Side-chain changes in a minibinder against a Jeongeupia DUF1579 protein

The starting design is an 85-residue helical minibinder that lies against the strands and loops of its target, a DUF1579 domain-containing protein from Jeongeupia. All structures and binding effects described here are computed, not measured.

Target sequence: MKTEVLQQHRWLQQLLGDWTFECEMQGPPDQTPEKSTGTESVRALGDVWVIGDGRSTMPDGDPCTMQITLGFNADTQRFTGSWVGSMMTHMWIYDGELDVGGRILTLSSTGPDCMNPGQTRVFHDVIEIIDADHRVMRSEAQDADGKWAPLMIARYTRKR

Starting sequence: MTVAEFLAQFHKIARKYKKKSRKEQKKVRKALKKAGASKEEIKKALKKVRRKYLKKMVKELEKKFGPDFFNAMMKMGSLGVVGLD

Predicted complex (target, then binder):
Amino acid sequence: MKTEVLQQHRWLQQLLGDWTFECEMQGPPDQTPEKSTGTESVRALGDVWVIGDGRSTMPDGDPCTMQITLGFNADTQRFTGSWVGSMMTHMWIYDGELDVGGRILTLSSTGPDCMNPGQTRVFHDVIEIIDADHRVMRSEAQDADGKWAPLMIARYTRKR
Amino acid sequence: MTVAEFLAQFHKIARKYKKKSRKEQKKVRKALKKAGASKEEIKKALKKVRRKYLKKMVKELEKKFGPDFFNAMMKMGSLGVVGLD
Repeated sequence: MKTEVLQQHRWLQQLLGDWTFECEMQGPPDQTPEKSTGTESVRALGDVWVIGDGRSTMPDGDPCTMQITLGFNADTQRFTGSWVGSMMTHMWIYDGELDVGGRILTLSSTGPDCMNPGQTRVFHDVIEIIDADHRVMRSEAQDADGKWAPLMIARYTRKR
Repeated sequence: MTVAEFLAQFHKIARKYKKKSRKEQKKVRKALKKAGASKEEIKKALKKVRRKYLKKMVKELEKKFGPDFFNAMMKMGSLGVVGLD
């Protein structure tokens, strides 16, 4: 059984490999940001999926692990995937699209809204390729007026 | 609550506990140096102070934003590194 490998699948292959990351909440420009660090190992599942296994440290010093799965559905022409973490039972389900320039992937998902407990909110996780050894993943959330506001940025550097 | 209001409250609480942690770390460092503690003993004691205030910060954030706070915040990627140094 053969699966055609599309340009969008090849785009995701840029994520393959081993990475370190630094992650921070958005904050006032006049202050030193608080940062988290971790690693992510991204492997291929066949030719049309990538799976990233991440590790970072919880605030109380305990390790946490996470997994991102990304693909592209040829029938819907949309990126698809999921994100799970060892600290939560909610699976984040992605629906995404790549920008015209082929550099920025925007993944939409809906989940628990810590800003309004008991409610849900729409989030974007935005993956931007900077070069062969650098990428960013930023998150933003939709406010009640429909505008998108930044929450955090993670800066990935490829391990050599 | 808007994203901007959330971030402002988060950073206010983080700054509060960062200041408290630094103040206690200075006291502990001075007391241990006077007592003749080794560099490793001081390092270990300061780490305990940072963890204490990190846990206090976490508890206040959970009280303010509810029990699912860390689930969403780990998705958003920042609480694990507030080292309170």

The binder's first helix runs along target Met115, Leu151 and Met25 toward Glu34. Its second helix meets the target loop at Pro59 and Asp60, and its third lies between Cys114, Met88 and Trp92. Each trial alters the working design, initially this one, and is compared with it.

The first trial is N71E/M74Y, in the third helix, where Asn71 rests on target Met88 and Met74 on Met58 and Met87. The variant is predicted to bind more weakly. Its pose shifts: Glu71 has no steady partner, and Tyr74 hydrogen-bonds to target Asp113 and touches Met115 and Arg121. A charge and a bulky ring may suit the original methionine-rich patch poorly.

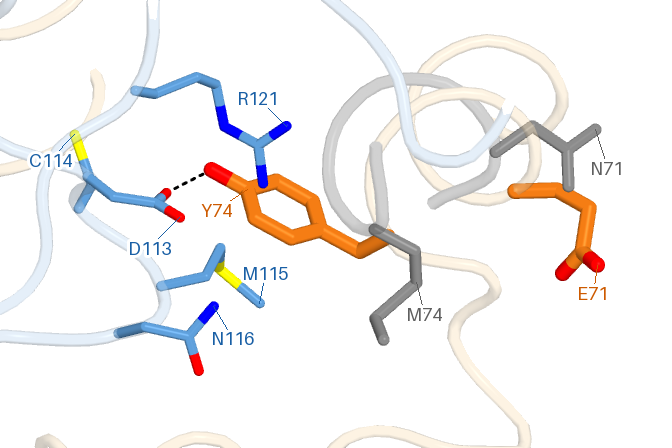
N71E/M74Y near target Asp113, Met115 and Arg121, with the old binder overlaid on the new pose, old side chains gray, new ones orange and target residues blue. Here and below, any dashes link polar atoms that lie close in one sampled model; some don't hold up in repeat predictions, and the text doesn't count them.

F6I/R15Y alters the first helix, where Phe6 lies against target Cys114 and Met115, and Arg15 hydrogen-bonds to Gln31. The predicted effect is strongly negative. No reliable pose emerges, so the loss of the ring cannot be separated from the loss of the hydrogen bond.

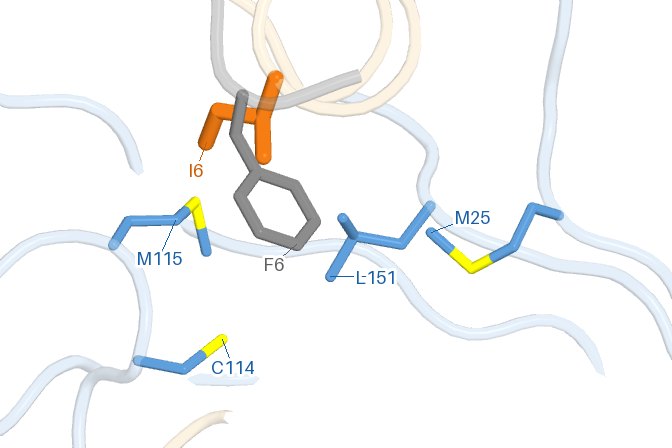
F6I overlaid on the earlier pose, with target Met25, Cys114, Met115 and Leu151.

F10L/L54I replaces Phe10, which touches target Met25, and Leu54, which touches Pro59. The design is predicted to bind much more weakly. Its placement is uncertain, leaving no contacts to explain the result, although both positions remain hydrophobic.

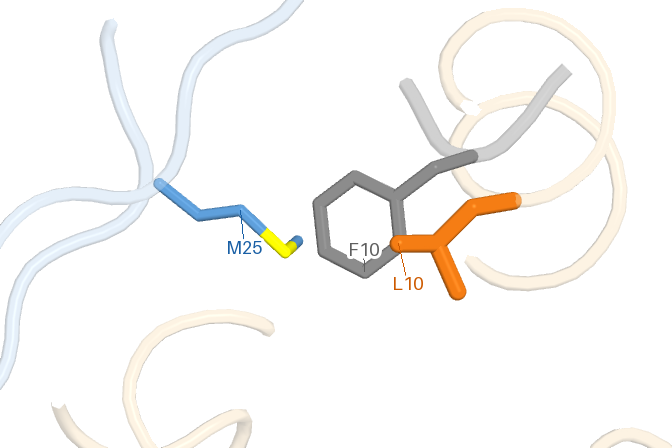
F10L beside target Met25.

In H11L/R51K, both original residues hydrogen-bond to the target backbone: His11 at Gln26, while also lying along Gly27 and Pro28, and Arg51 at Asp60. The predicted effect is negative. The pose is unresolved, but leucine's side chain cannot make the histidine's bond, which may contribute.

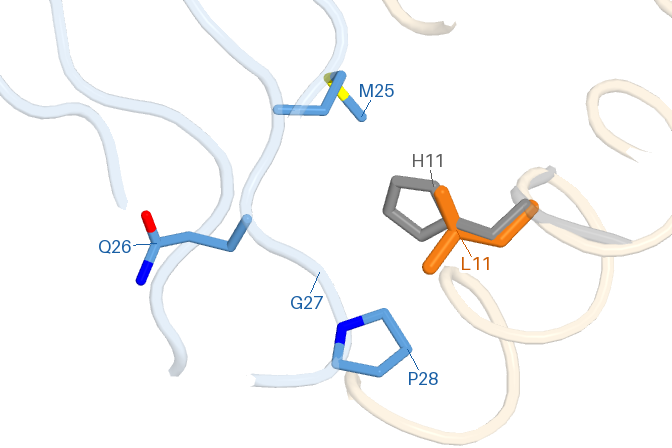
H11L overlaid on the earlier pose, with target Met25, Gln26, Gly27 and Pro28.

F65Y/A72V changes Phe65, which only grazes target Cys114 and Pro117, and Ala72, which touches Cys114. This variant is predicted to bind more tightly and becomes the working design. Tyr65 remains peripheral, whereas Val72 also reaches target Pro112 and Phe123. Fuller packing of this hydrophobic patch is the likely reason, though the changes are tested together.

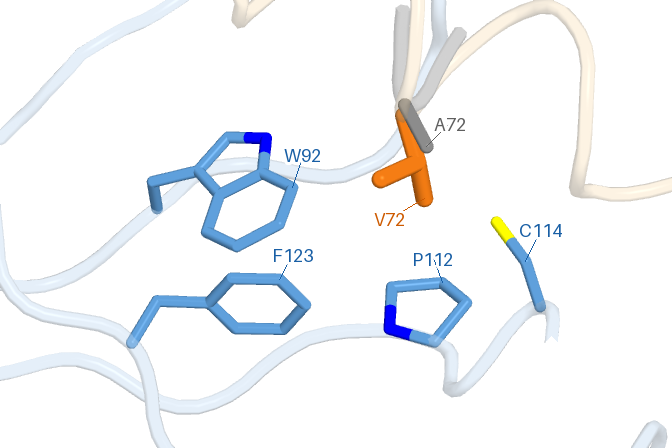
A72V among target Trp92, Pro112, Cys114 and Phe123.

T2P/V72M replaces Thr2, in faint contact with target Met115 and Asp143, and Val72, seated on Pro112, Cys114 and Phe123. The predicted effect is large and negative. With no dependable pose, the cause could be either proline's constraint on the backbone or methionine's fit in the patch.

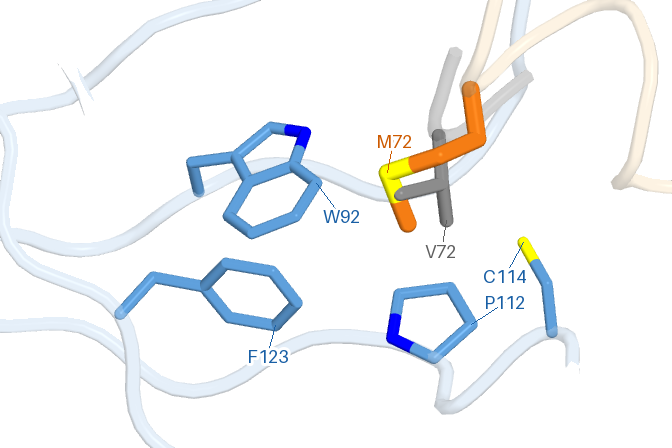
V72M with target Trp92, Pro112, Cys114 and Phe123.

L7A/K18H changes Leu7, which lies against target Met25, Gln26 and Leu151, and Lys18, which forms a salt bridge with Glu34. The variant is predicted to bind far more weakly, and its position cannot be established. Alanine offers less hydrophobic surface and histidine is mostly uncharged, so both contacts may suffer.

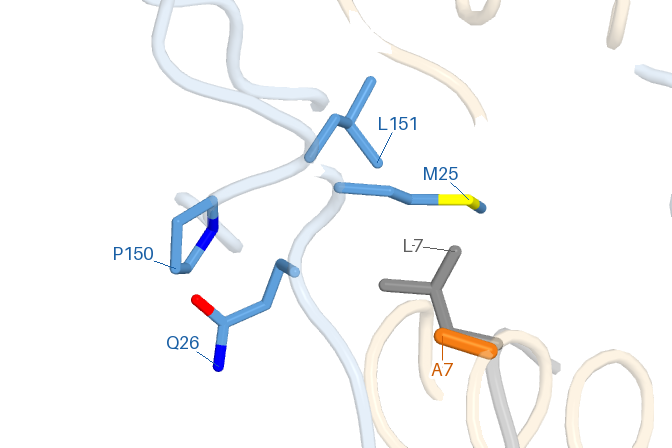
L7A with target Met25, Gln26, Pro150 and Leu151.

In K47E/V82L, Lys47 starts in a salt bridge with target Asp62, and Val82 only brushes Glu34. The predicted effect is negative. Glu47 finds no lasting contact, Leu82 merely grazes target Pro59, and binder Arg15 loses its bond to Gln31. Reversing the charge near an acidic target loop is a plausible cause.

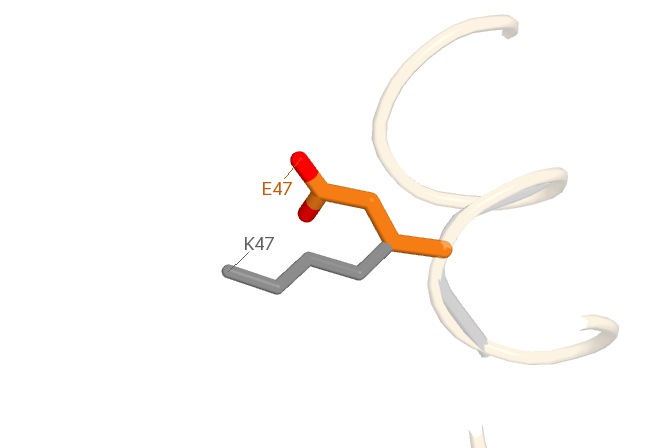
K47E, with the old binder overlaid on the new pose and no target residue near enough to draw.

L7A/N71L again replaces Leu7, the partner of target Met25, Gln26 and Leu151, now along with Asn71, which rests on Met88. The design is predicted to bind much more weakly and has no trustworthy pose. A large loss with both L7A pairings points toward Leu7, without isolating it.

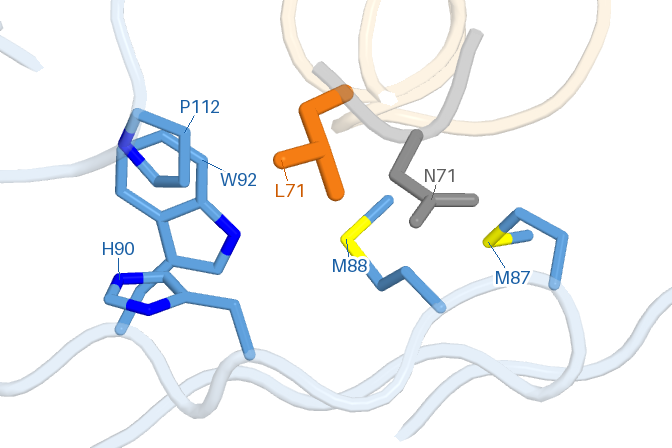
N71L with target Met87, Met88, His90, Trp92 and Pro112.

F10L/R50Q alters Phe10, on target Met25, and Arg50, which lies against Asp60 and hydrogen-bonds to its backbone. The predicted effect is negative. Leu10 still touches Met25, but Gln50 only skims target Pro59, from which binder Leu54 and Leu84 withdraw. A looser hold on this loop may outweigh a new bond from the binder's Gly77 backbone to target Ser36.

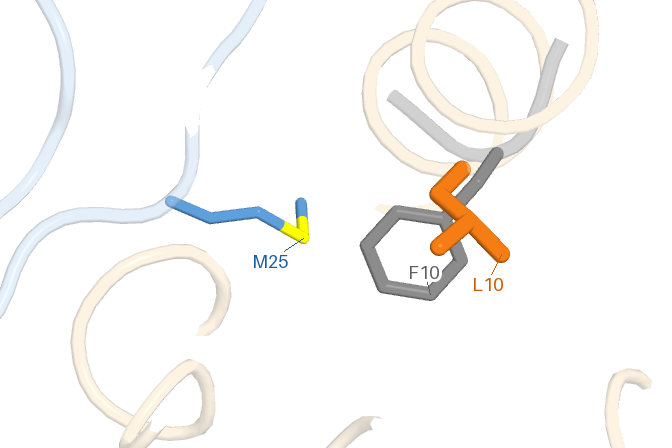
F10L next to target Met25.

R50K/K75Q changes Arg50, bonded to the target's Asp60 backbone, and Lys75, which lies against Trp83 and Trp92, hydrogen-bonds to Tyr94 and pairs with Asp125. The variant is predicted to bind far more weakly. No pose is dependable, but neutral glutamine cannot replace a positive charge among aromatic rings and an acid. The change at 50 may also contribute.

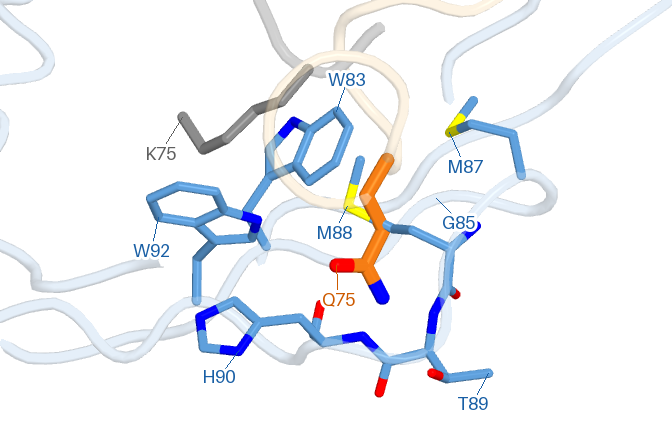
K75Q overlaid on the earlier pose, with target Trp83, Met87, Met88, His90 and Trp92.

K18R/V72A replaces Lys18, paired with target Glu34, and Val72, in contact with Pro112, Cys114 and Phe123. The predicted effect is negative. Arg18 preserves the salt bridge, while Ala72 reaches only Cys114, which suggests that the lost packing at 72 is responsible.

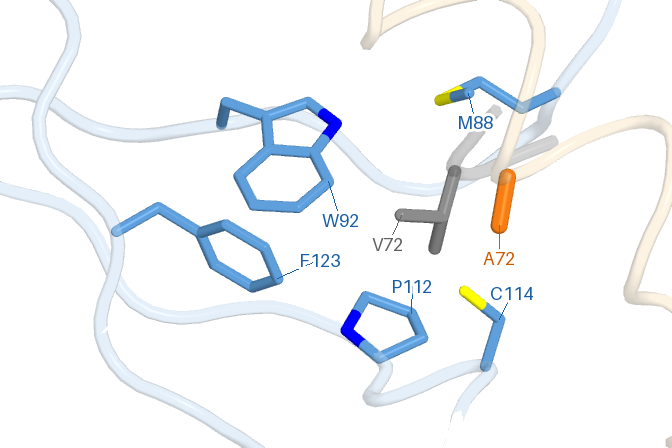
V72A with target Met88, Trp92, Pro112, Cys114 and Phe123.

F10A/V72Y changes Phe10, on target Met25, and the same Val72, on Pro112, Cys114 and Phe123. The predicted effect is about neutral, and the working design stays unchanged. Tyr72 leaves Phe123 but adds target Met88, His90 and Trp92. Ala10 has no steady contact, and binder His11 loses its bond to Gln26. Gains along the third helix may offset losses along the first.

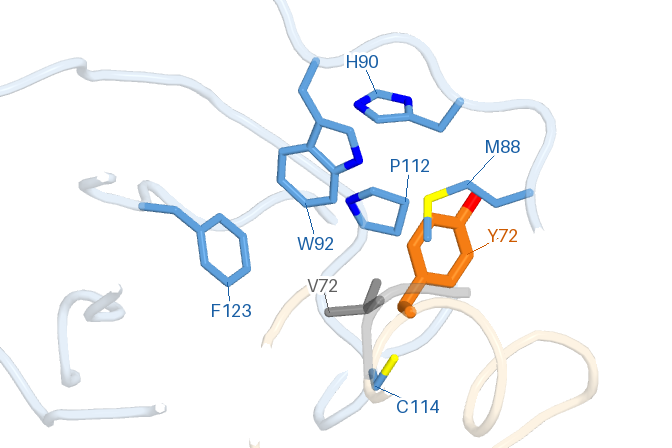
V72Y with target Met88, His90, Trp92, Pro112, Cys114 and Phe123.

N71M/M76V replaces Asn71, on target Met88, and Met76, on Phe123 and Leu151. The variant is predicted to bind more tightly and becomes the working design. Met71 extends to target His90 and Pro112 while keeping Met88, and Val76 touches Ser139 and Leu151. Methionine's flexible, nonpolar reach may help, but its share is unknown, and leucine here did not rescue L7A.

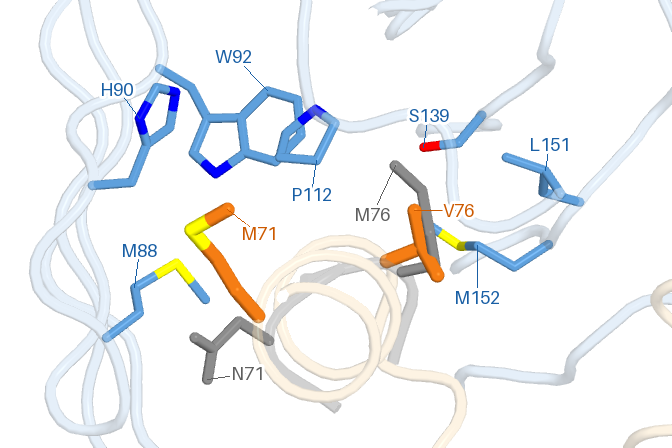
N71M/M76V with target Met88, His90, Trp92, Pro112, Ser139, Leu151 and Met152.

Y65F/F69V changes Tyr65 and Phe69, both now against target Cys114. The predicted effect is strongly positive, and both changes are carried forward. The restored Phe65 barely reaches the target, and Val69 keeps Cys114. Elsewhere, binder Phe70 gains target Pro59, Met71 gains Trp92, and Met73 gains Met25. Reduced bulk may let the third helix settle better, since the changed residues' own contacts do not explain the gain.

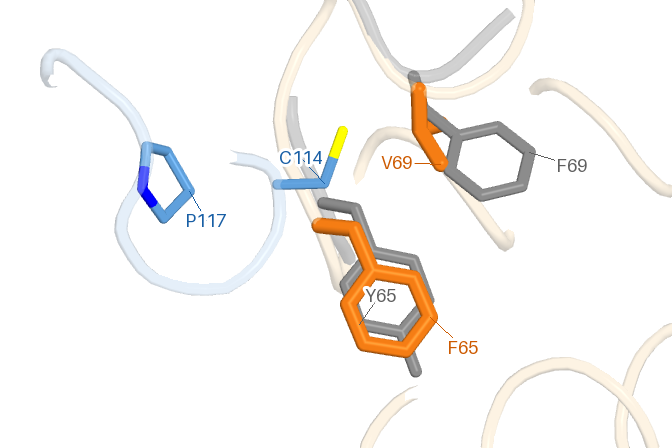
Y65F/F69V beside target Cys114 and Pro117.

V3K/H11M alters Val3, which sits among target Met115, Ala141, Asp143, Ala149 and Leu151 with its backbone bonded to Asp143, and His11, which lies along Met25, Gly27 and Pro28 and bonds to the Gln26 backbone. The design is predicted to bind much more weakly. Lys3 retains only Met115 and Ala149, Met11 touches Met25 and Glu34, and both hydrogen bonds disappear. A long, charged side chain probably fits the largely nonpolar pocket poorly, and methionine cannot supply histidine's bond.

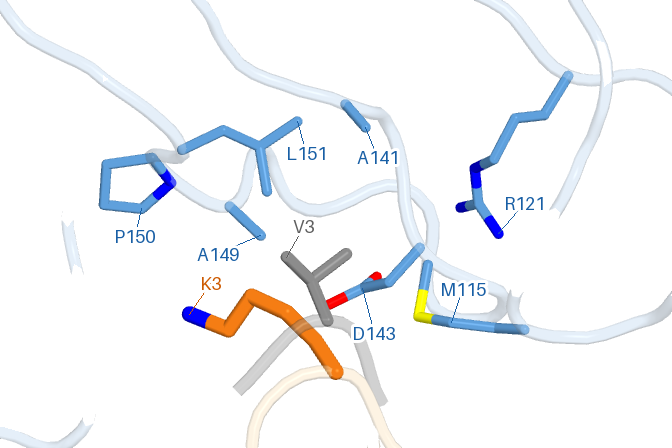
V3K with target Met115, Arg121, Ala141, Asp143, Ala149 and Leu151.

The best design overall is the one produced by Y65F/F69V. It differs from the start by F69V/N71M/A72V/M76V, all in the third helix, and is predicted to bind much more tightly, with a confidently modelled interface.

Final sequence: MTVAEFLAQFHKIARKYKKKSRKEQKKVRKALKKAGASKEEIKKALKKVRRKYLKKMVKELEKKFGPDVFMVMMKVGSLGVVGLD

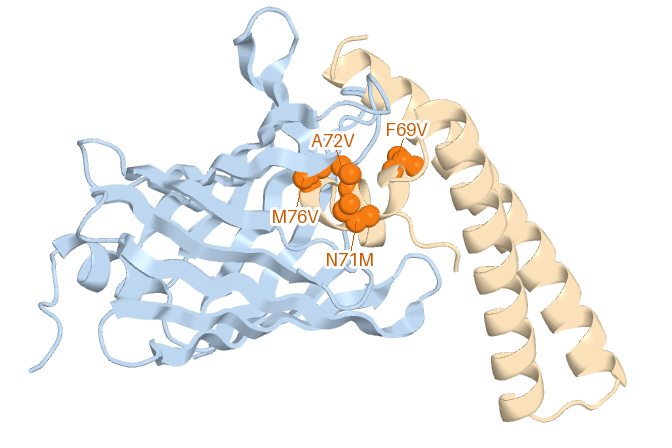
The final complex, with the target pale blue, the binder pale orange and side chains that differ from the start as orange spheres.

Although every change is tested in a pair, the predictions favor a third helix with compact hydrophobic residues at 69, 72 and 76, facing target Cys114, Pro112, Phe123 and Leu151. Alanine at 72 appears too small, while tyrosine is tolerated alongside F10A. They favor methionine at 71 and 74, toward target Met88 and Met87, and lysine at 75, beside the tryptophans and Asp125.

On the first helix, they favor keeping nonpolar Val3, Phe6 and Leu7, with His11 bonded to the target backbone; the case for Phe10 is less clear. At the edges, they favor positive residues at 18, 47, 50 and 51, facing target Glu34, Asp60 and Asp62. The changes they disfavor include adding charge at 3 or 71, trimming Leu7, replacing His11 with a nonpolar residue, and removing the positive charge at 47 or 75.